User: The target is a peptidase A1 domain-containing protein from Agaricomycetes, possibly just one domain of it: MIRRSHALTGGVDYTKFIGLIHYAPLTSTSPASRYWGVDQTITYGSSPILSKAAGIVDTGTTLILIATDAFNLYQTATGGVLDNNVGLLSITPSQYSALKNLDFNINGKTYSLTPNGQIWPRSLNSVIGGSSSSIYLIVADMGTPTIGKGLDFINGQKFLERFYTVYDTTNKQIGFAITPYTTATSN

The starting design is a 66-residue minibinder: MIKFELPDGFEVEVRVDEDYVFVKIKTKEGPLFMTLFRREDVEDDTVVVYFIDPRYGKVYPLRFEL

Co-folded model of the target and the binder:
Amino acid sequence: MIRRSHALTGGVDYTKFIGLIHYAPLTSTSPASRYWGVDQTITYGSSPILSKAAGIVDTGTTLILIATDAFNLYQTATGGVLDNNVGLLSITPSQYSALKNLDFNINGKTYSLTPNGQIWPRSLNSVIGGSSSSIYLIVADMGTPTIGKGLDFINGQKFLERFYTVYDTTNKQIGFAITPYTTATSN
Amino acid sequence: MIKFELPDGFEVEVRVDEDYVFVKIKTKEGPLFMTLFRREDVEDDTVVVYFIDPRYGKVYPLRFEL
Repeated sequence: MIRRSHALTGGVDYTKFIGLIHYAPLTSTSPASRYWGVDQTITYGSSPILSKAAGIVDTGTTLILIATDAFNLYQTATGGVLDNNVGLLSITPSQYSALKNLDFNINGKTYSLTPNGQIWPRSLNSVIGGSSSSIYLIVADMGTPTIGKGLDFINGQKFLERFYTVYDTTNKQIGFAITPYTTATSN
Repeated sequence: MIKFELPDGFEVEVRVDEDYVFVKIKTKEGPLFMTLFRREDVEDDTVVVYFIDPRYGKVYPLRFEL
């Protein structure tokens, strides 16, 4: 069972995370600043994917979406092939075994999305129109081909289910922490 | 499976089974939005989704009946 992200405006639930919550200021970059926006860098293994850019954390979005230039680098690095029926990259079992962590650096702290965190739950492949034997990546193209447009990523539910998130309206900041489920392998 | 279009050129695909409702929204080139609801959490067979078009930072409400 994957624990959902916990959004709090007035308090922190200390039973839901491990270690310390690390906070990042809300970005001032428009239009990400209209939402729960942060600045972040993304690397795949040791390979740069997205240089420091503004984007948002969004509980209403399922996938992790990144600007097209960053998505193309991720696709090349993973070997994923777009499944046009599903709308997600598909990888082979050999490519899954070779997957590296996708690292999100937010205000000096790195949050690592493991290979298992990067795939759609295989038991739910039929729900998205996929084959039972396929492995689908949940990092997808946001459709914005220019990095630096002020909304270059969306960290959706597939990110938030692995990391405890605090929406601090009082101090205008977002907190992140790891959870017992950050490294789950149930997908 | 149900497919339909929204006024701004988004294609919506809905898949429903006994346990889940899956909603996918895309354009010809993107963006791609996907969300999964447990069937038991859907009130009155009505789905309401708010999604952000990342191209413009615009929020779209989407409402449809199963």

Where does it sit?

Advisor: The binder's fourth strand lies against target Thr62, joined to it by a backbone hydrogen bond from Met34. Binder Arg15, Tyr20 and Phe22 cover a hydrophobic patch formed by target Leu124, Val127 and Ile128, while the binder loop carrying Pro54 and Arg55 meets target Met142 and Thr144. All structures and outcomes here are computed, and none has been checked by experiment.

User: The first candidate is Asp17Asn/Pro31Ala/Leu32Met. Loop residue Asp17 grazes target Val127; on strand 4, Pro31 grazes target Met142 and Leu32 rests on target Gly87. Gain, loss, or wash?

Advisor: A predicted gain, so this becomes the current lead. The binder shifts: Ala31 settles against target Met142, Met32 lightly brushes target Leu63, Leu65, Gly87 and Asp141, and Phe33 moves from target Gly60 and Thr61 to Leu65. Asn17 stays peripheral. Removing proline may let the strand lie more naturally, but no single replacement can take the credit.

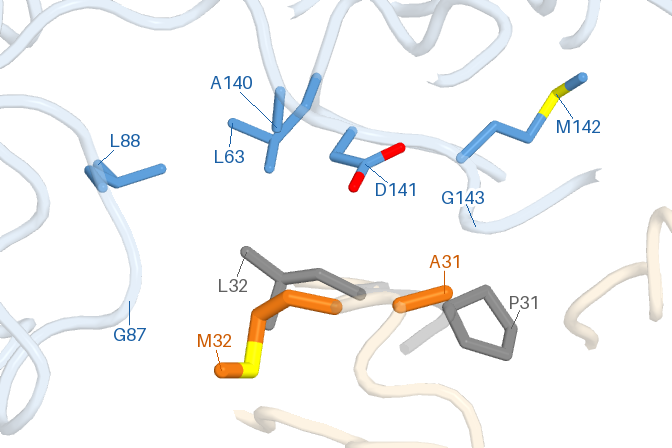
Leu32Met and Pro31Ala, with old side chains gray, new ones orange, and target residues including Leu63, Gly87 and Met142 blue. The close-ups each come from a single predicted structure, whose polar contacts are dashed; the text goes by what most predictions agree on, which may be fewer bonds.

User: Lys58, on strand 6, just reaches target Tyr35. Rate Lys58Glu as positive, negative, or null for affinity.

Advisor: Null, by prediction, and the lead stays. Glutamate makes the same faint contact, so the charge seems to matter little in this design.

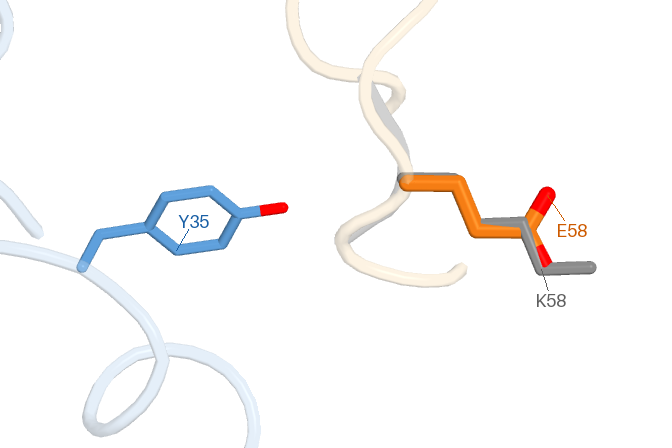
Lys58Glu beside target Tyr35.

User: Loop residue Glu29 has no stable contact with the target. Does Glu29Asn do anything to binding at all?

Advisor: Not really, it's modelled as neutral and isn't kept. Asn29 lies against target Gly143 and hydrogen-bonds to its backbone, and binder Gly57 gains a bond to target Arg34. Extra hydrogen bonds need not improve a design.

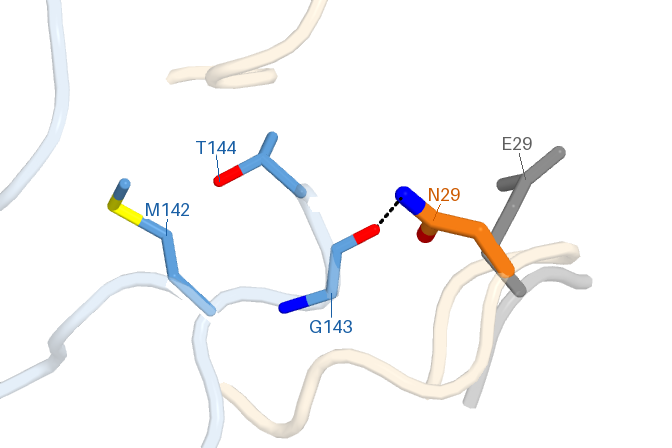
Glu29Asn with target Met142, Gly143 and Thr144.

User: In another loop, Pro54 sits against target Met142 and Thr144, and the backbone of Tyr56 bonds to target Arg34. Would Pro54Val/Tyr56Asp tighten or loosen the grip?

Advisor: Loosen it, according to the prediction, so both are dropped. Val54 keeps proline's partners, but Asp56 only skims target Arg34. The lost bond or the loss of proline's rigidity could be responsible.

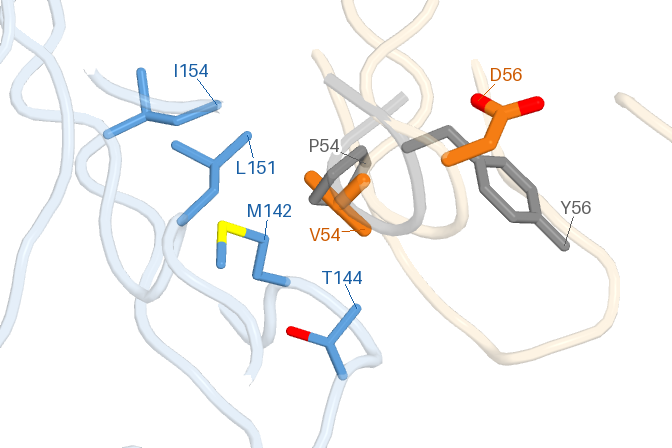
Pro54Val/Tyr56Asp with target Met142, Thr144, Leu151 and Ile154.

User: Phe37, on strand 4, makes no lasting target contact. Does Phe37Tyr sacrifice binding strength?

Advisor: Yes, predicted strength falls, and Phe37 stays. Tyrosine finds no partner either, and binder Arg55 even gains a bond to the backbone of target Met142. The contacts don't explain this loss.

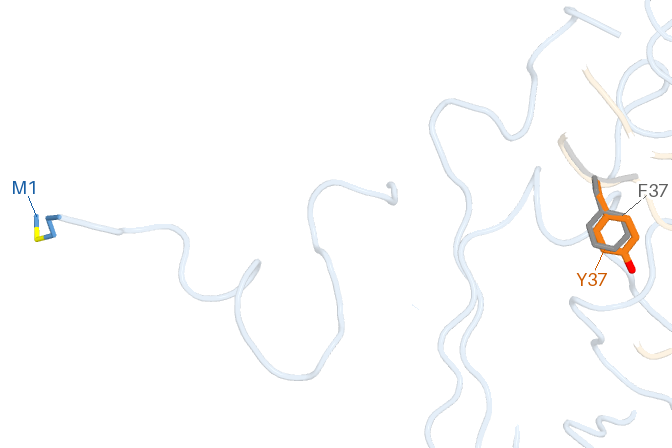
Phe37Tyr with target Met1.

User: On the same strand, Thr35 lightly touches target Gly60 and Thr62. Quick check on Thr35Ile: gain, loss, or wash?

Advisor: A computed gain, and Ile35 joins the current lead. Its own contacts are unchanged, but binder Arg55 now presses on target Met142 and bonds to its backbone. Isoleucine keeps threonine's strand-friendly branching while being more hydrophobic, so it may help indirectly by steadying the sheet.

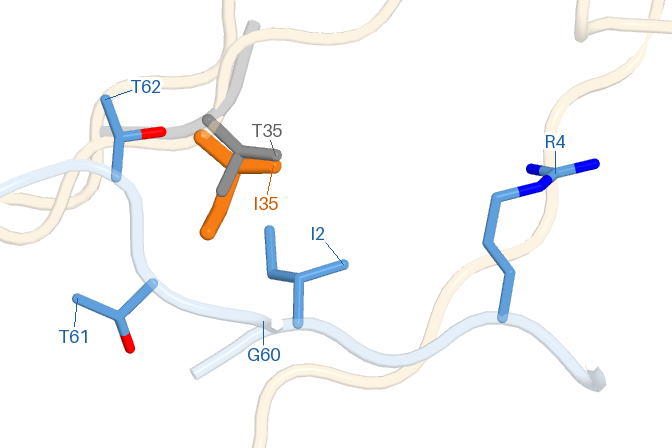
Thr35Ile near target Gly60, Thr61 and Thr62.

User: Phe22, on strand 3, leans on target Val127 and Ile128. Is Phe22Val positive, negative, or null for affinity?

Advisor: Positive, the prediction says, and it carries forward. Val22 holds target Val127, binder Arg15 and Asn17 close in on that residue, and Lys24 bonds to the backbone of target Ile128. Meanwhile Tyr20 loses target Val127 and Met34 loses target Leu88. A smaller hydrophobic side chain plausibly lets its neighbours approach this target helix.

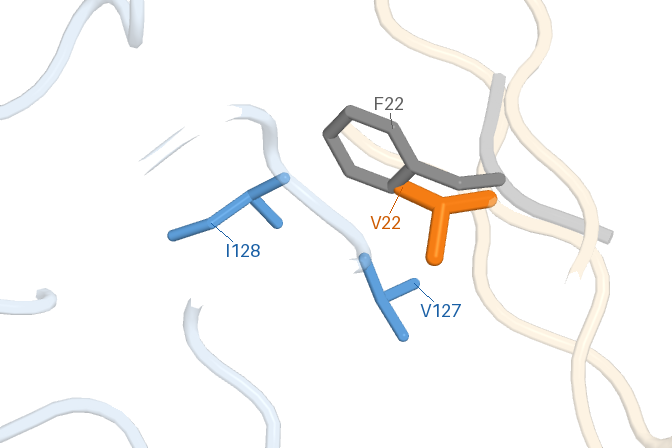
Phe22Val facing target Val127 and Ile128.

User: Pro54 now nestles among target Tyr35, Ile56, Leu151 and Ile154. Arg55 contacts target Met142 and Thr144, bonding to the former's backbone. Does Pro54Val/Arg55Glu affect binding at all?

Advisor: Yes, it greatly weakens predicted binding, so the lead stands. Val54 retains only target Tyr35 and Leu151, and Glu55 merely grazes target Lys149. Glutamate's side chain cannot donate a hydrogen bond as arginine's does, and valine may fit the hydrophobic cluster less well, though their shares can't be separated.

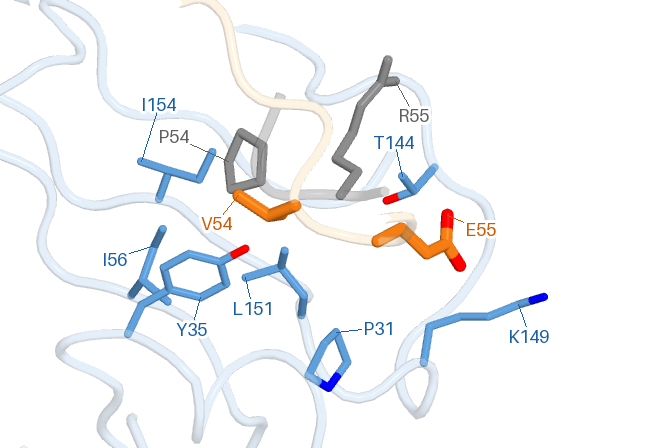
Pro54Val/Arg55Glu with target Tyr35, Ile56, Thr144, Lys149, Leu151 and Ile154.

User: Val59, on strand 6, has no regular target partner in the current lead. Would Val59Arg tighten or loosen the grip?

Advisor: Neither is expected, and valine stays. Arginine doesn't engage the target either, which may be why so different a side chain is tolerated.

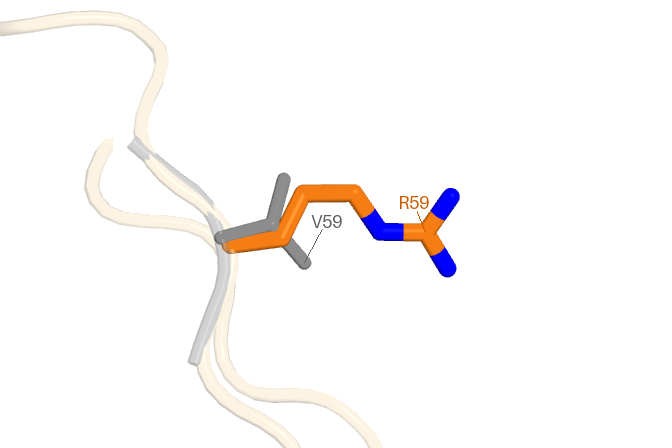
Val59Arg, with no target residue close enough to draw.

User: Lys26, on strand 3, brushes target Asn84, and Glu29 now brushes target Gly143. Does Lys26Tyr/Glu29Asn sacrifice strength?

Advisor: No, predicted strength improves, making this the current lead. Tyr26 skims the target loop from Asn84 to Gly87, while Asn29 rests on target Gly143 and bonds to its backbone. Binder Tyr20 takes over target Val127 from Arg15 and Asn17, and Met32 gains target Leu63. Since Glu29Asn alone is neutral in an earlier lead, the benefit may come from tyrosine, the pairing or the changed surroundings.

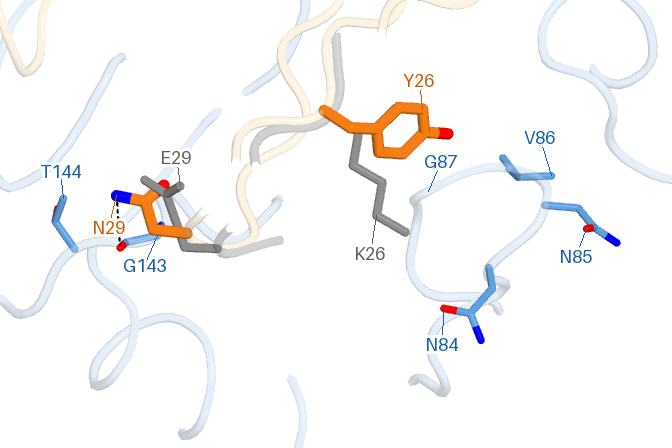
Lys26Tyr/Glu29Asn with target Asn84 to Gly87, Gly143 and Thr144.

User: Ile52, on strand 5, currently has no firm target contact. Ile52Val: gain, loss, or wash?

Advisor: A wash in the prediction, and it isn't adopted. Valine also stays clear of the target, so trimming one carbon apparently costs little.

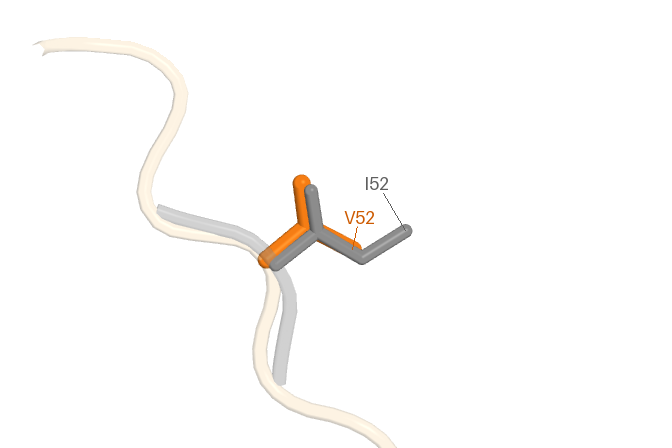
Ile52Val, with no target residue within drawing range.

User: Like Ile52, Lys58 and Val59 lack stable target contacts now. Rate Ile52Val/Lys58Glu/Val59Arg for affinity.

Advisor: Negative, as computed, so the lead is unchanged. Val52 meets target Tyr35 and Ile56, Arg59 meets target Tyr35, and Glu58 grazes target Arg34 and Tyr35. However, binder Arg15 leaves target Ile128 and Gly129, and Met32 leaves target Leu63. The binder may be gaining one side of the site at the other's expense.

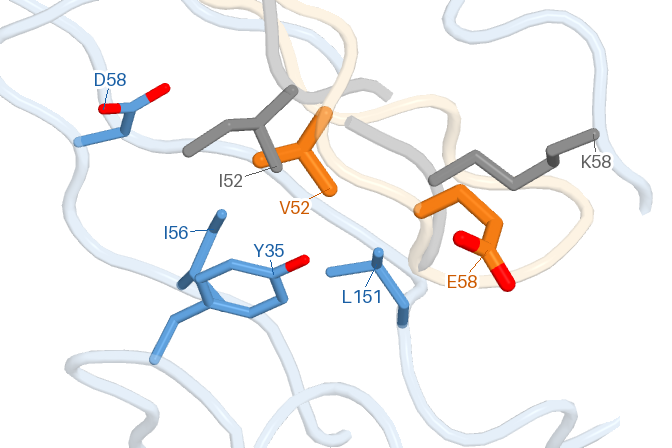
Ile52Val and Lys58Glu, with the old binder laid onto the new pose, near target Tyr35, Ile56, Asp58 and Leu151.

User: Tyr50, on strand 5, has no consistent target partner. Does Tyr50Glu do anything to binding?

Advisor: Not really, it's predicted to be neutral, and Tyr50 stays. Glutamate finds no partner either. Binder Asn29 and Met32 ease off target Gly143 and Leu63, respectively, without evident cost.

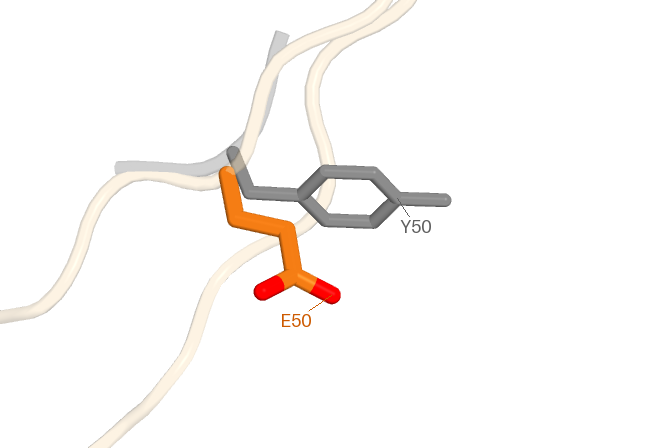
Tyr50Glu, with no target residue near enough to show.

User: Tyr26 skims target Asn84 to Gly87, and Asn29 bonds to target Gly143. Would Tyr26Ile/Asn29Tyr tighten or loosen the grip?

Advisor: The modelled grip loosens, so neither is kept. Ile26 loses touch with that loop, Tyr29 only grazes target Gly143, and binder Arg55 loses its bond to target Met142. Isoleucine may lack the reach, and tyrosine may be too bulky to bond where a short amide does.

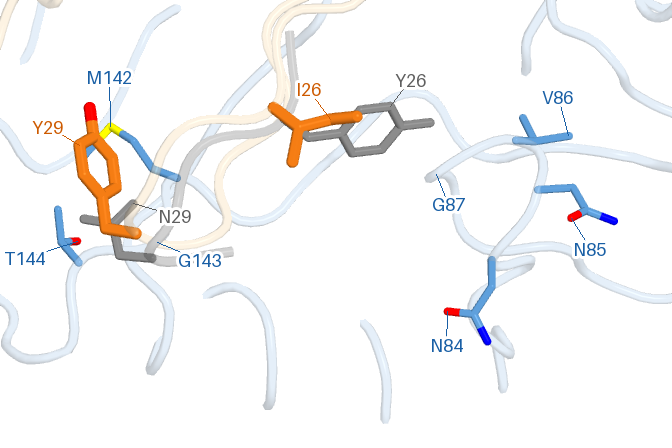
Tyr26Ile/Asn29Tyr with target Asn84 to Gly87 and Met142 to Thr144.

User: Take Lys58Glu alone again, now that Lys58 has no lasting target contact. Does it sacrifice strength in this lead?

Advisor: Yes, predicted strength is sacrificed, and lysine stays. Glu58 brushes target Arg34 and Tyr35, binder Pro54 moves from target Tyr35 toward Met142 and Thr144, and Met34 loses its packing against target Thr62. Attraction to that arginine might disturb this lead's fit. The same replacement is neutral in an earlier design, so context matters.

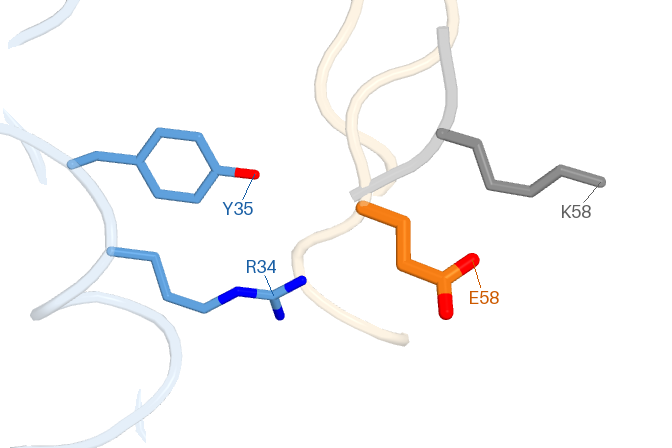
Lys58Glu beside target Arg34 and Tyr35.

User: Val16 on strand 2, and Val59 and Phe64 on strand 6, have no firm hold on the target. Val16Gln/Val59Arg/Phe64Val: gain, loss, or wash?

Advisor: A predicted loss, and the candidate is set aside. None of the new residues engages the target, yet binder Met32, Phe33 and Arg55 lose packing against target Leu63, Ile154 and Met142, respectively. Val59Arg alone is neutral earlier, which suggests Val16 or Phe64 may support the binder's fold.

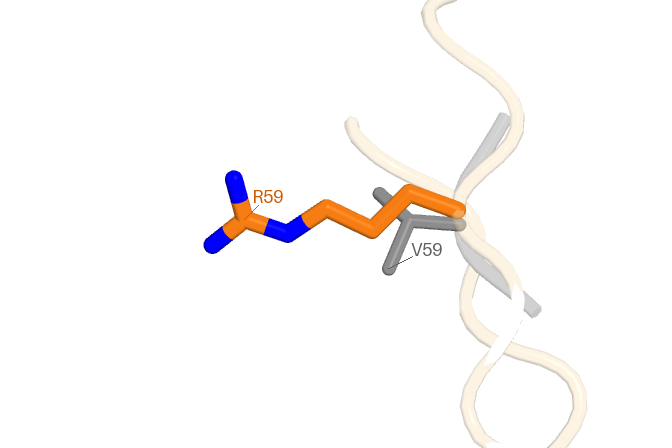
Val59Arg, with no target residue close enough to appear.

User: Arg15, on strand 2, lies against target Ile128 and Gly129, Asn17 grazes target Val127, and Phe33 spans target Leu65 and Ile154. Rate Arg15Val/Asn17Met/Phe33Val for affinity.

Advisor: Strongly negative in the prediction, so the lead holds. Met17 settles on target Val127, but Val15 loses contact, Val33 keeps only target Leu65, and binder Lys24 no longer packs against target Ile128. The valines are probably too short, although none of these replacements is tested alone.

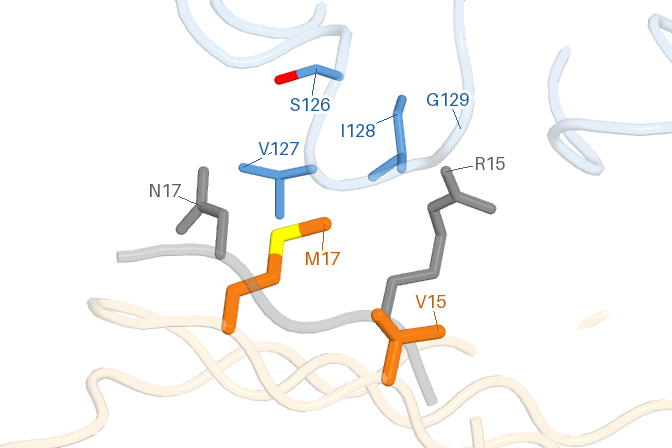
Arg15Val and Asn17Met with target Ser126, Val127, Ile128 and Gly129.

User: Tyr56 just reaches target Thr144, and Val59 remains unengaged. Does Tyr56Asp/Val59Arg change binding at all?

Advisor: Not really, it's computed as neutral and isn't carried forward. Neither new residue holds the target, and binder Arg55 loses its packing against target Met142. Tolerance of Asp56 hints that Pro54Val drives the earlier Pro54Val/Tyr56Asp loss, though the leads differ.

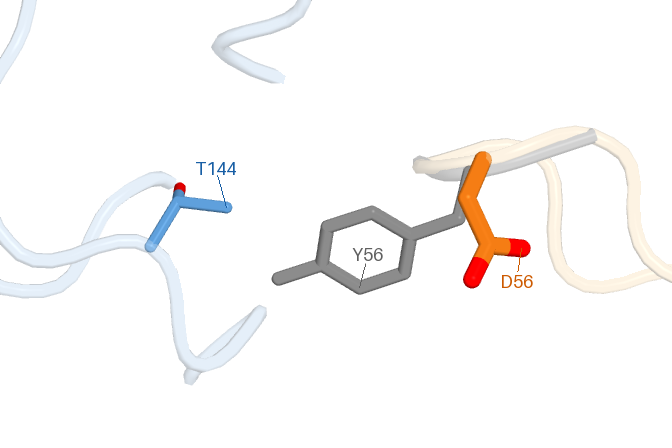
Tyr56Asp near target Thr144.

User: Which design comes out best overall?

Advisor: The one carrying Asp17Asn/Phe22Val/Lys26Tyr/Glu29Asn/Pro31Ala/Leu32Met/Thr35Ile. It is predicted to be far better than the start, with a confidently modelled interface.

Its sequence is: MIKFELPDGFEVEVRVNEDYVVVKIYTKNGAMFMILFRREDVEDDTVVVYFIDPRYGKVYPLRFEL

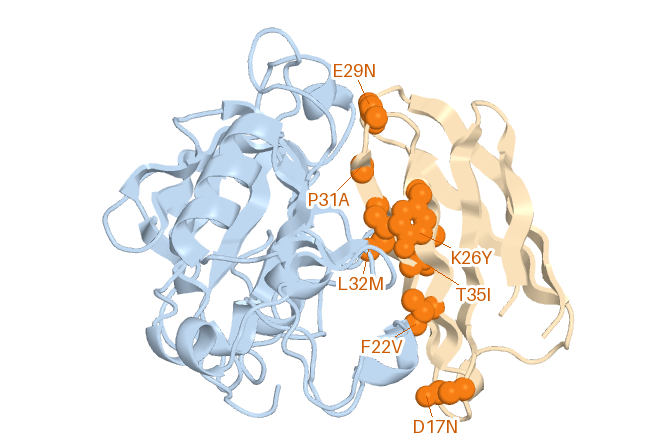
The whole final complex, with the target pale blue, the binder pale orange and side chains that differ from the start as orange spheres.

User: What does this target want from a binder?

Advisor: The predictions favor a hydrophobic fourth strand, anchored by Met34's backbone bond to target Thr62. Met34's side chain reaches target Leu63, Trp120 and Ile128, Met32 covers target Leu63, Gly87 and Leu88, and aromatic Phe33 spans target Leu65 and Ile154. Small Ala31 and branched Ile35 flank them.

Around target Val127 and Ile128, they favor a compact valine at binder position 22 among the longer Arg15, Tyr20 and Lys24. Hydrogen-bond donors Asn29 and Arg55 suit the backbone of target Gly143 and Met142, Pro54 fits against target Tyr35, Ile56 and Ile154, and Tyr26 lies lightly along target Asn84 to Gly87.

They disfavor the combinations that shorten Arg15 and Phe33 or replace Pro54 and Arg55 most strongly, and also replacing Tyr26 and Asn29 together. They further argue against glutamate at 58 in the final design, tyrosine at 37, and changing Val16 and Phe64 together, so a position without target contacts is not automatically free to vary.